# A minibinder against a helical WXG100 protein

The starting design was a 94-residue minibinder that laid its second and third helices against the helices of its target, a WXG100 family type VII secretion target from Actinomycetes. All structures and outcomes here were computed, with no affinity measurements behind them.

Target sequence: MSGQDLVFHETAVNYMMDDIARAASKLRESGAQMSEFVEHELGEWTDTSEARQAQKACAQRLDTRVEELSGALDALKQAFEDIRQAGIKAETLAFAAVD

Starting design: SSELQEKVEELKEALEESEDGDGPKDIVLKAYLNVAVRFLEQAEDEEGIDKIIRLLLAKVILLLVVEDPPDDPEIVETAIAVLGEVKEEIEELL

This is the structural model for those sequences.
């Protein structure tokens, strides 16, 4: 296993982790904007408890799904970090074996 | 994609033609669908992570609607079509 192969692998993993972190951050930010946009679309909605309950139920279901997506992205990033650490450890062990 | 954009326009037209006399669930679902349309229109001009996030949020909204659909069958049919195109576009980007 050449050091060039390990370098290419780690670089690709780092780009993937950065993209995932940006995606998770963007997802949380855009999820917060979603509530604001929905309220704008409902701006002429006159207040009844039925309307408030329907909006709250939908918002709770969406928040749950957004949190599931955010958690999946966090787990994916951690999986890539584990891969990166395993690759560094393997490279270190290979260099020590040359002694 | 052009197929996604075509289906988004069909959903947008179905939402515009929809009657406002529906119950509160349907009014709320239509509001969320208008937000999904906005995200998908924004995704057209975006690339990479920004595009993927718009598509994912739109997908979450569309799944909400498919799981508990409004009474307007044209909205449901077009939302299902948009959802299919969104899934394909996400898969191509990943």
């Amino acid at each position: 296993m050449s050091g060039q192969d390990l370098v290419f692998h780690e670089t690709a993993v780092n780009y993937m982790m950065d993209d995932i972190a940006r995606a998770a951050s963007k997802l949380r930010e855009s999820g917060a904007q979603m509530s604001e946009f929905v309220e704008h679309e409902l701006g002429e909605w006159t207040d009844t408890s039925e309307a408030r309950q329907a909006q709250k139920a939908c918002a709770q279901r969406l928040d749950t799904r957004v949190e599931e997506l955010s958690g999946a992205l966090d787990a994916l990033k951690q999986a890539f970090e584990d891969i990166r650490q395993a690759g560094i450890k393997a490279e270190t062990l290979a260099f020590a074996a040359v002694d | 994609s052009s197929e996604l954009q075509e289906k988004v326009e069909e959903l947008k037209e179905a939402l515009e033609e929809s009657e406002d006399g529906d119950g509160p669930k349907d009014i709320v679902l239509k509001a969320y669908l208008n937000v999904a349309v906005r995200f998908l229109e924004q995704a057209e001009d975006e690339e990479g992570i920004d595009k993927i996030i718009r598509l994912l949020l739109a997908k979450v909204i569309l799944l909400l609607v498919v799981e508990d659909p409004p009474d307007d069958p044209e909205i449901v049919e077009t939302a299902i079509a948009v959802l299919g195109e969104v899934k394909e576009e996400i898969e191509e980007l990943l």

Binder helix 2 met the target from Met34 to Leu62, largely through aliphatic and aromatic side chains. Helix 3 ran from target Asp19 across to Arg61 and Arg65, mixing nonpolar contacts with salt bridges. Each new design was made from the best so far, called the reference, and compared with it.

## Along helix 3

The first design carried Asp50Trp/Ile61Tyr. Binder Asp50 had formed a salt bridge with target Lys26, and Ile61 had rested on target Met34. The design ranked far worse, and its placement on the target was uncertain. Loss of the charge pair or crowding by either large ring could have been responsible.

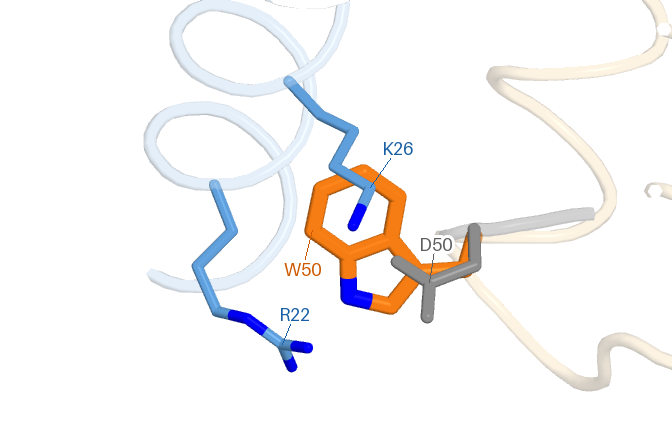
Asp50Trp, overlaid on the reference near target Arg22 and Lys26, with the old side chain gray, the new one orange and target residues blue. Here and below, any dashes link polar atoms that lie close in one sampled model; the discussion ignores those that don't recur across predictions.

Next came Ile49Gly/Glu67Leu. Binder Ile49 had touched target Asp19, Arg22 and Ala23, while Glu67 had paired with target Arg61 and Arg65. The calculation disfavored this combination and gave no reliable complex. Glycine removes packing surface and tends to loosen helices, and leucine cannot form salt bridges, so either edit may have contributed.

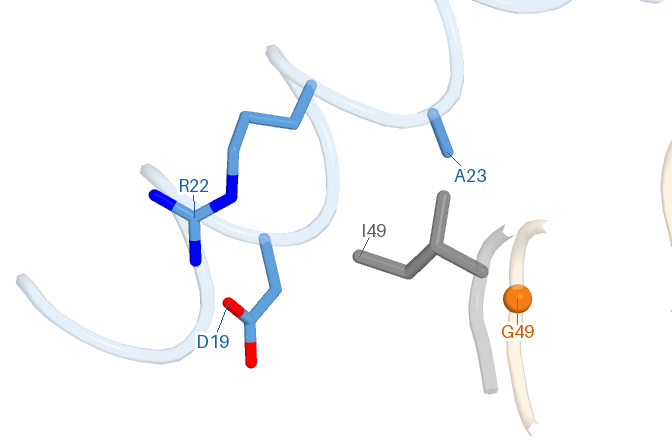
Ile49Gly beside target Asp19, Arg22 and Ala23.

## The middle of helix 2

Tyr32Phe/Val37Ile altered binder Tyr32, which lay against target Val38, Cys58 and Leu62, and binder Val37, which had no lasting target contact. The modelled interface deteriorated sharply, leaving no dependable contacts to inspect. The tyrosine hydroxyl may have mattered, although a larger residue at position 37 could also have disturbed the binder itself.

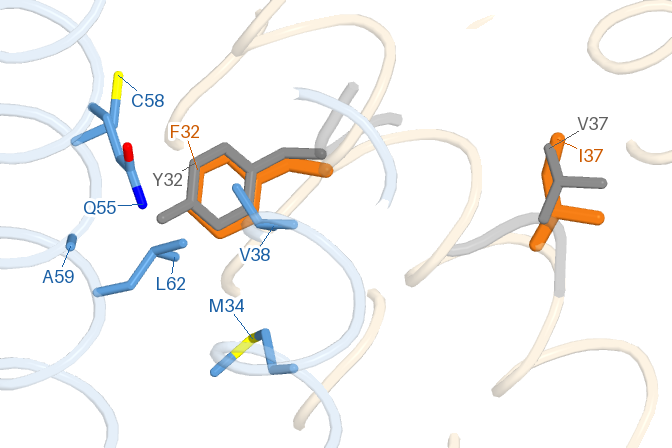
Tyr32Phe/Val37Ile with target Met34, Val38, Cys58, Ala59 and Leu62.

Ala31Arg/Tyr32Phe removed the same hydroxyl and also replaced the alanine touching target Leu42. This design ranked worse, and its binding mode was unresolved. A long, charged arginine plausibly suited that nonpolar contact poorly, but its effect could not be separated from that of phenylalanine.

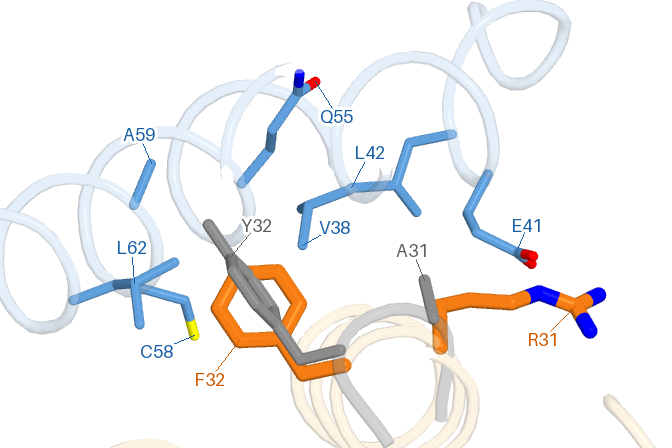
Ala31Arg/Tyr32Phe near target Val38, Glu41, Leu42, Cys58 and Leu62.

In Tyr32Ile/Phe39Gln, the binder exchanged both Tyr32 and the phenylalanine that sat on target Met34 and Phe37. The result was disfavored, with no clear docking arrangement. Isoleucine lacks tyrosine's reach and glutamine is polar, so nonpolar packing may have suffered at both sites.

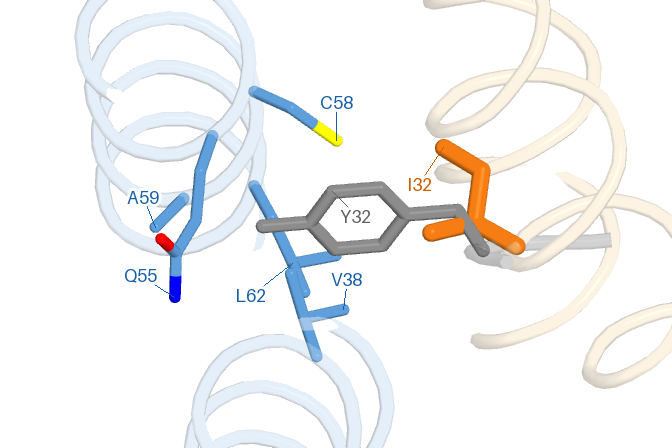
Tyr32Ile among target Val38, Gln55, Cys58, Ala59 and Leu62.

Tyr32Ile/Val60Thr combined that tyrosine replacement with an edit on helix 3, where Val60 had contacted target Leu62, Arg65 and Leu69. It ranked below the reference and could not be positioned reliably. Threonine resembles valine in shape, but its hydroxyl may have been costly beside the leucines, adding to any penalty from the missing ring.

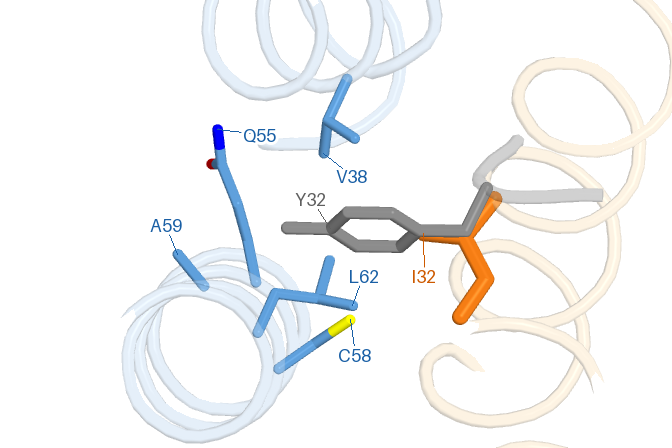
Tyr32Ile facing target Val38, Cys58 and Leu62.

Tyr32Ile/Ile49Met instead added a change to the isoleucine beside target Asp19, Arg22 and Ala23. The modelled interface deteriorated, and its geometry remained in doubt. The recurring losses suggested a preference for Tyr32, though that position was never edited alone. The starting design was still the reference.

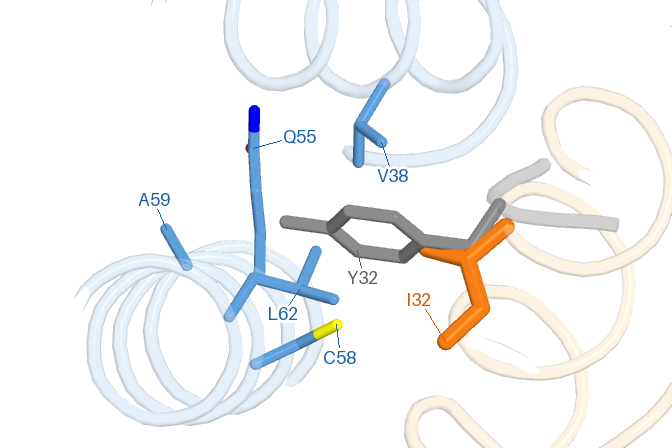
Tyr32Ile with target Val38, Gln55, Cys58, Ala59 and Leu62 around it.

## Helix 3 opposite target Lys26 and Cys58

Arg54Tyr/Leu64Met changed a binder arginine that only grazed target Ser30 and Gln33, and a leucine seated against target Cys58, Arg61 and Leu62. The design ranked better and became the reference.

Binder Tyr54 now lay against target Lys26 and hydrogen-bonded to it, while Met64 kept the leucine's partners. Tyrosine may have suited this spot because its ring can cover lysine's hydrocarbon chain without bringing another positive charge. Flexible methionine might also have fitted more comfortably. The gain came despite losses elsewhere: binder Val28 left target Cys58, and binder Glu67 and Asp68 lost their salt bridges to target Arg65 and Arg61, respectively.

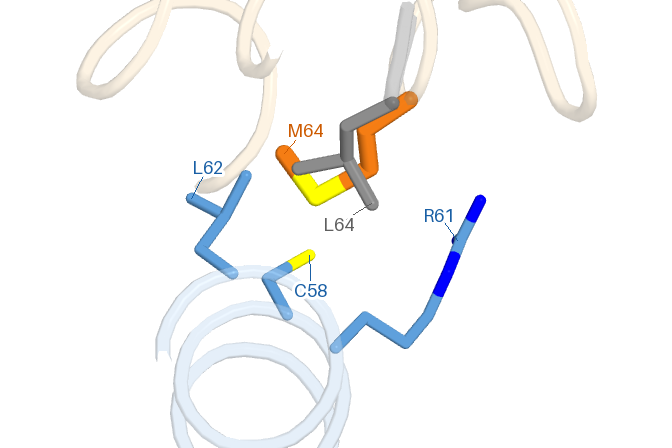
Leu64Met against target Cys58, Arg61 and Leu62.

## The nonpolar face and its borders

Val28Asp was a single edit to a helix 2 valine that contacted target Ala54 and Gln55. The calculation strongly disfavored it and yielded no trustworthy placement. The likely cost was burying a carboxylate where a nonpolar side chain had fitted, perhaps compounded by aspartate's low helix propensity.

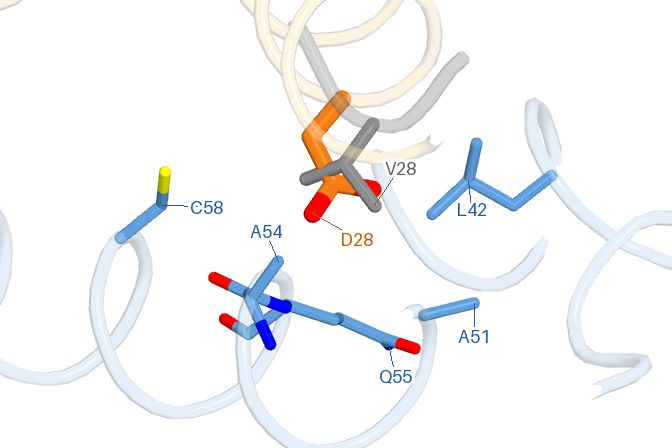
Val28Asp amid target Leu42, Ala51, Ala54, Gln55 and Cys58.

Phe39Ile/Glu67Asn replaced the binder ring on target Met34 and Phe37, together with the glutamate still paired with target Arg61. This design ranked far worse, and its contacts could not be established. Isoleucine probably could not reproduce the broad aromatic contact, although the lost charge offered another explanation.

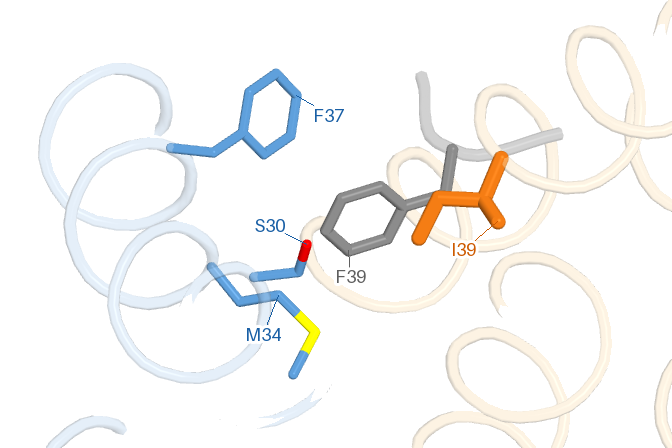
Phe39Ile beside target Ser30, Met34 and Phe37.

Tyr32Ile/Ile61Val shortened side chains on both helices. In this reference, binder Tyr32 touched target Val38, Cys58 and Leu62 and hydrogen-bonded to the backbone of target Ala59, while binder Ile61 met target Met34 and Leu62. A large deterioration followed, with no well-defined complex. The edits may have left a hollow around target Leu62, and isoleucine, like phenylalanine earlier, had no hydroxyl to offer.

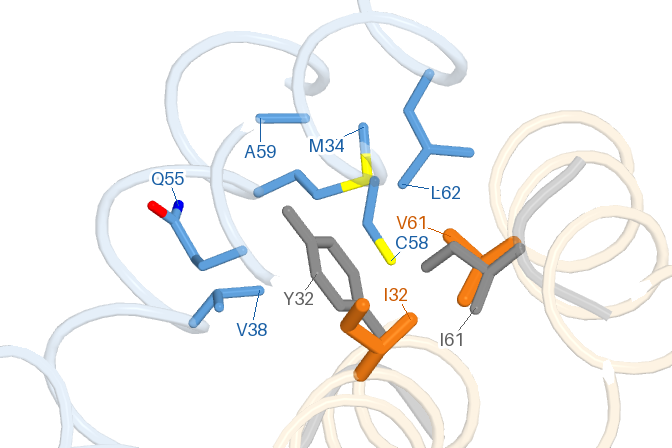
Tyr32Ile/Ile61Val overlaid on the reference, with target Met34, Val38, Cys58, Ala59 and Leu62.

Leu56Val/Glu67Tyr changed a binder leucine with no persistent target contact and the glutamate that paired with target Arg61. The calculation favored this design, and both edits were carried forward. Val56 only brushed target Leu69, Tyr67 found no steady partner, and a salt bridge that the reference had between binder Asp50 and target Arg22 disappeared. These contacts did not explain the gain, but the result showed that an acid at position 67 was dispensable here.

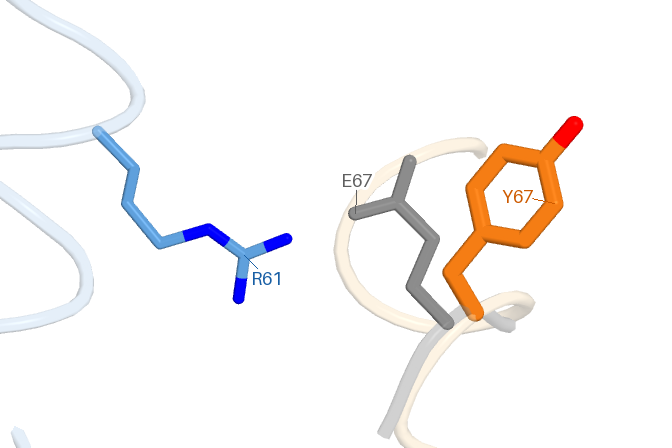
Glu67Tyr near target Arg61.

Val28Gly removed a binder side chain that by now sat among target Leu42, Ala51, Ala54 and Gln55. It ranked far below the reference, and the calculation did not settle on a binding mode. Glycine probably left a cavity and made the helix more flexible. Together with Val28Asp, this pointed to a need for nonpolar bulk at this position.

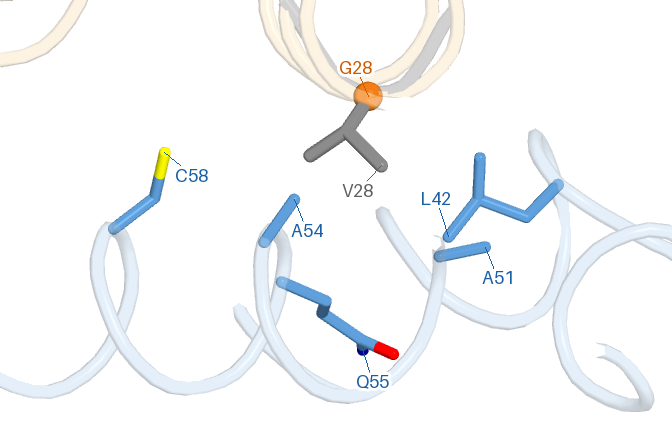
Val28Gly overlaid on the reference among target Leu42, Ala51, Ala54, Gln55 and Cys58.

## The charged edges

In Arg38Glu/Ile49Glu, glutamates replaced binder Arg38, which leaned on target Phe37 and paired with target Glu41, and binder Ile49, which touched target Asp19 and Ala23. The design ranked worse.

Glu38 held no stable target contact. Glu49 kept the isoleucine's neighbors and gained a salt bridge to target Arg22, but sat close to the negative Asp19. Binder Asp50 and Tyr54 also lost their packing against target Lys26, along with the tyrosine's hydrogen bond. Those losses and repulsion from the target's acids probably outweighed the new charge pair.

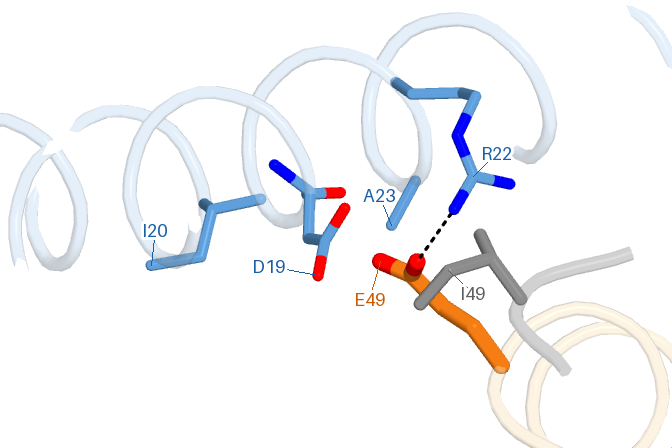
Ile49Glu with target Asp19, Ile20, Arg22 and Ala23.

Leu63Glu placed an acid on helix 3 where leucine had made no consistent target contact. The modelled interface improved, and this design became the reference. Glu63 formed a salt bridge with target Arg65. Because the edit stood alone, the gain belonged to it, and the charge pair was the likely reason.

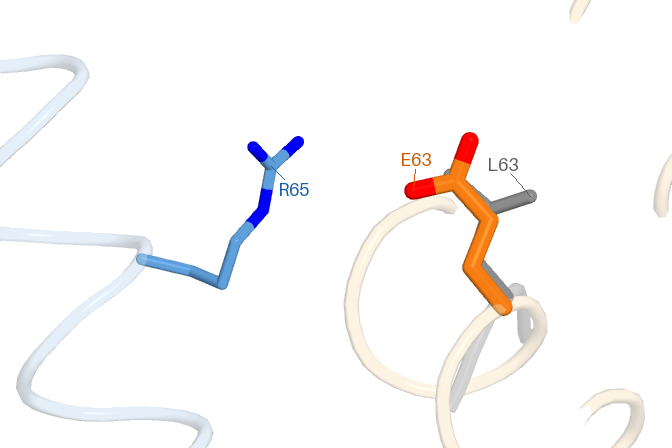
Leu63Glu beside target Arg65.

Val60Met/Tyr67Asp changed the binder valine resting on target Leu62 and Arg65, and the tyrosine that now skimmed target Arg61. This design ranked better, and both edits were kept. Met60 contacted target Arg65, Val66 and Leu69, while Asp67 formed a salt bridge with target Arg61. Methionine's longer nonpolar reach, the restored charge pair, or both could have supplied the gain.

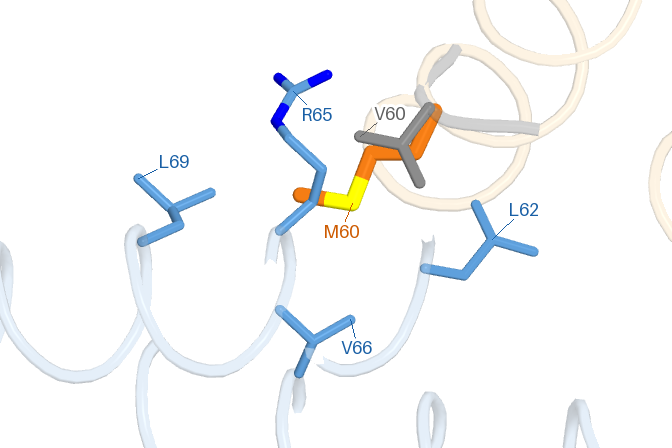
Val60Met against target Leu62, Arg65, Val66 and Leu69.

## The whole interface

The best design combined Arg54Tyr/Leu56Val/Val60Met/Leu63Glu/Leu64Met/Glu67Asp. It ranked far better than the start, and its interface was predicted with confidence.

Final design: SSELQEKVEELKEALEESEDGDGPKDIVLKAYLNVAVRFLEQAEDEEGIDKIIYLVLAKMILEMVVDDPPDDPEIVETAIAVLGEVKEEIEELL

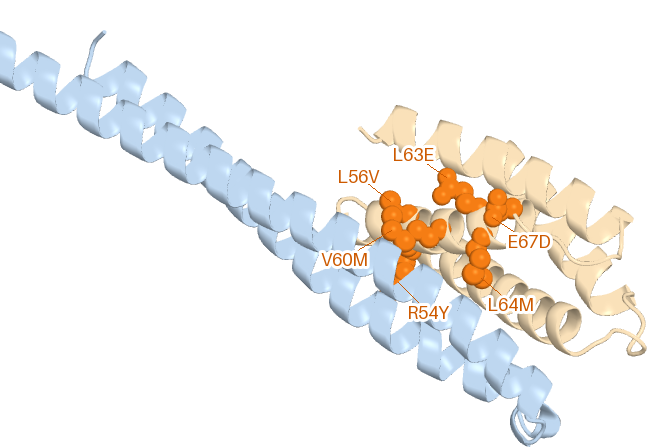
The final complex, with the target pale blue, the binder pale orange and side chains that differ from the start as orange spheres.

On binder helix 2, the predictions favored a compact nonpolar Val28, where both aspartate and glycine were strongly disfavored as single edits. They also favored keeping Tyr32, with its ring and hydroxyl, and aromatic Phe39 against target Met34 and Phe37, although that evidence came from paired edits.

On helix 3, the favored design kept Ile49 and Ile61, used methionines at 60 and 64 for nonpolar packing, and set Tyr54 against target Lys26. Binder Ile53 and Leu57 also lined this face but were never varied. At the edge, the predictions favored acids opposite target Arg65 and Arg61, most clearly Glu63 and less certainly Asp67.

The changes to avoid, as far as these predictions reached, were shrinking the central nonpolar side chains or making them polar, combining bulky rings at binder positions 50 and 61, and introducing acids together at 38 and 49, near the target's own Glu41 and Asp19.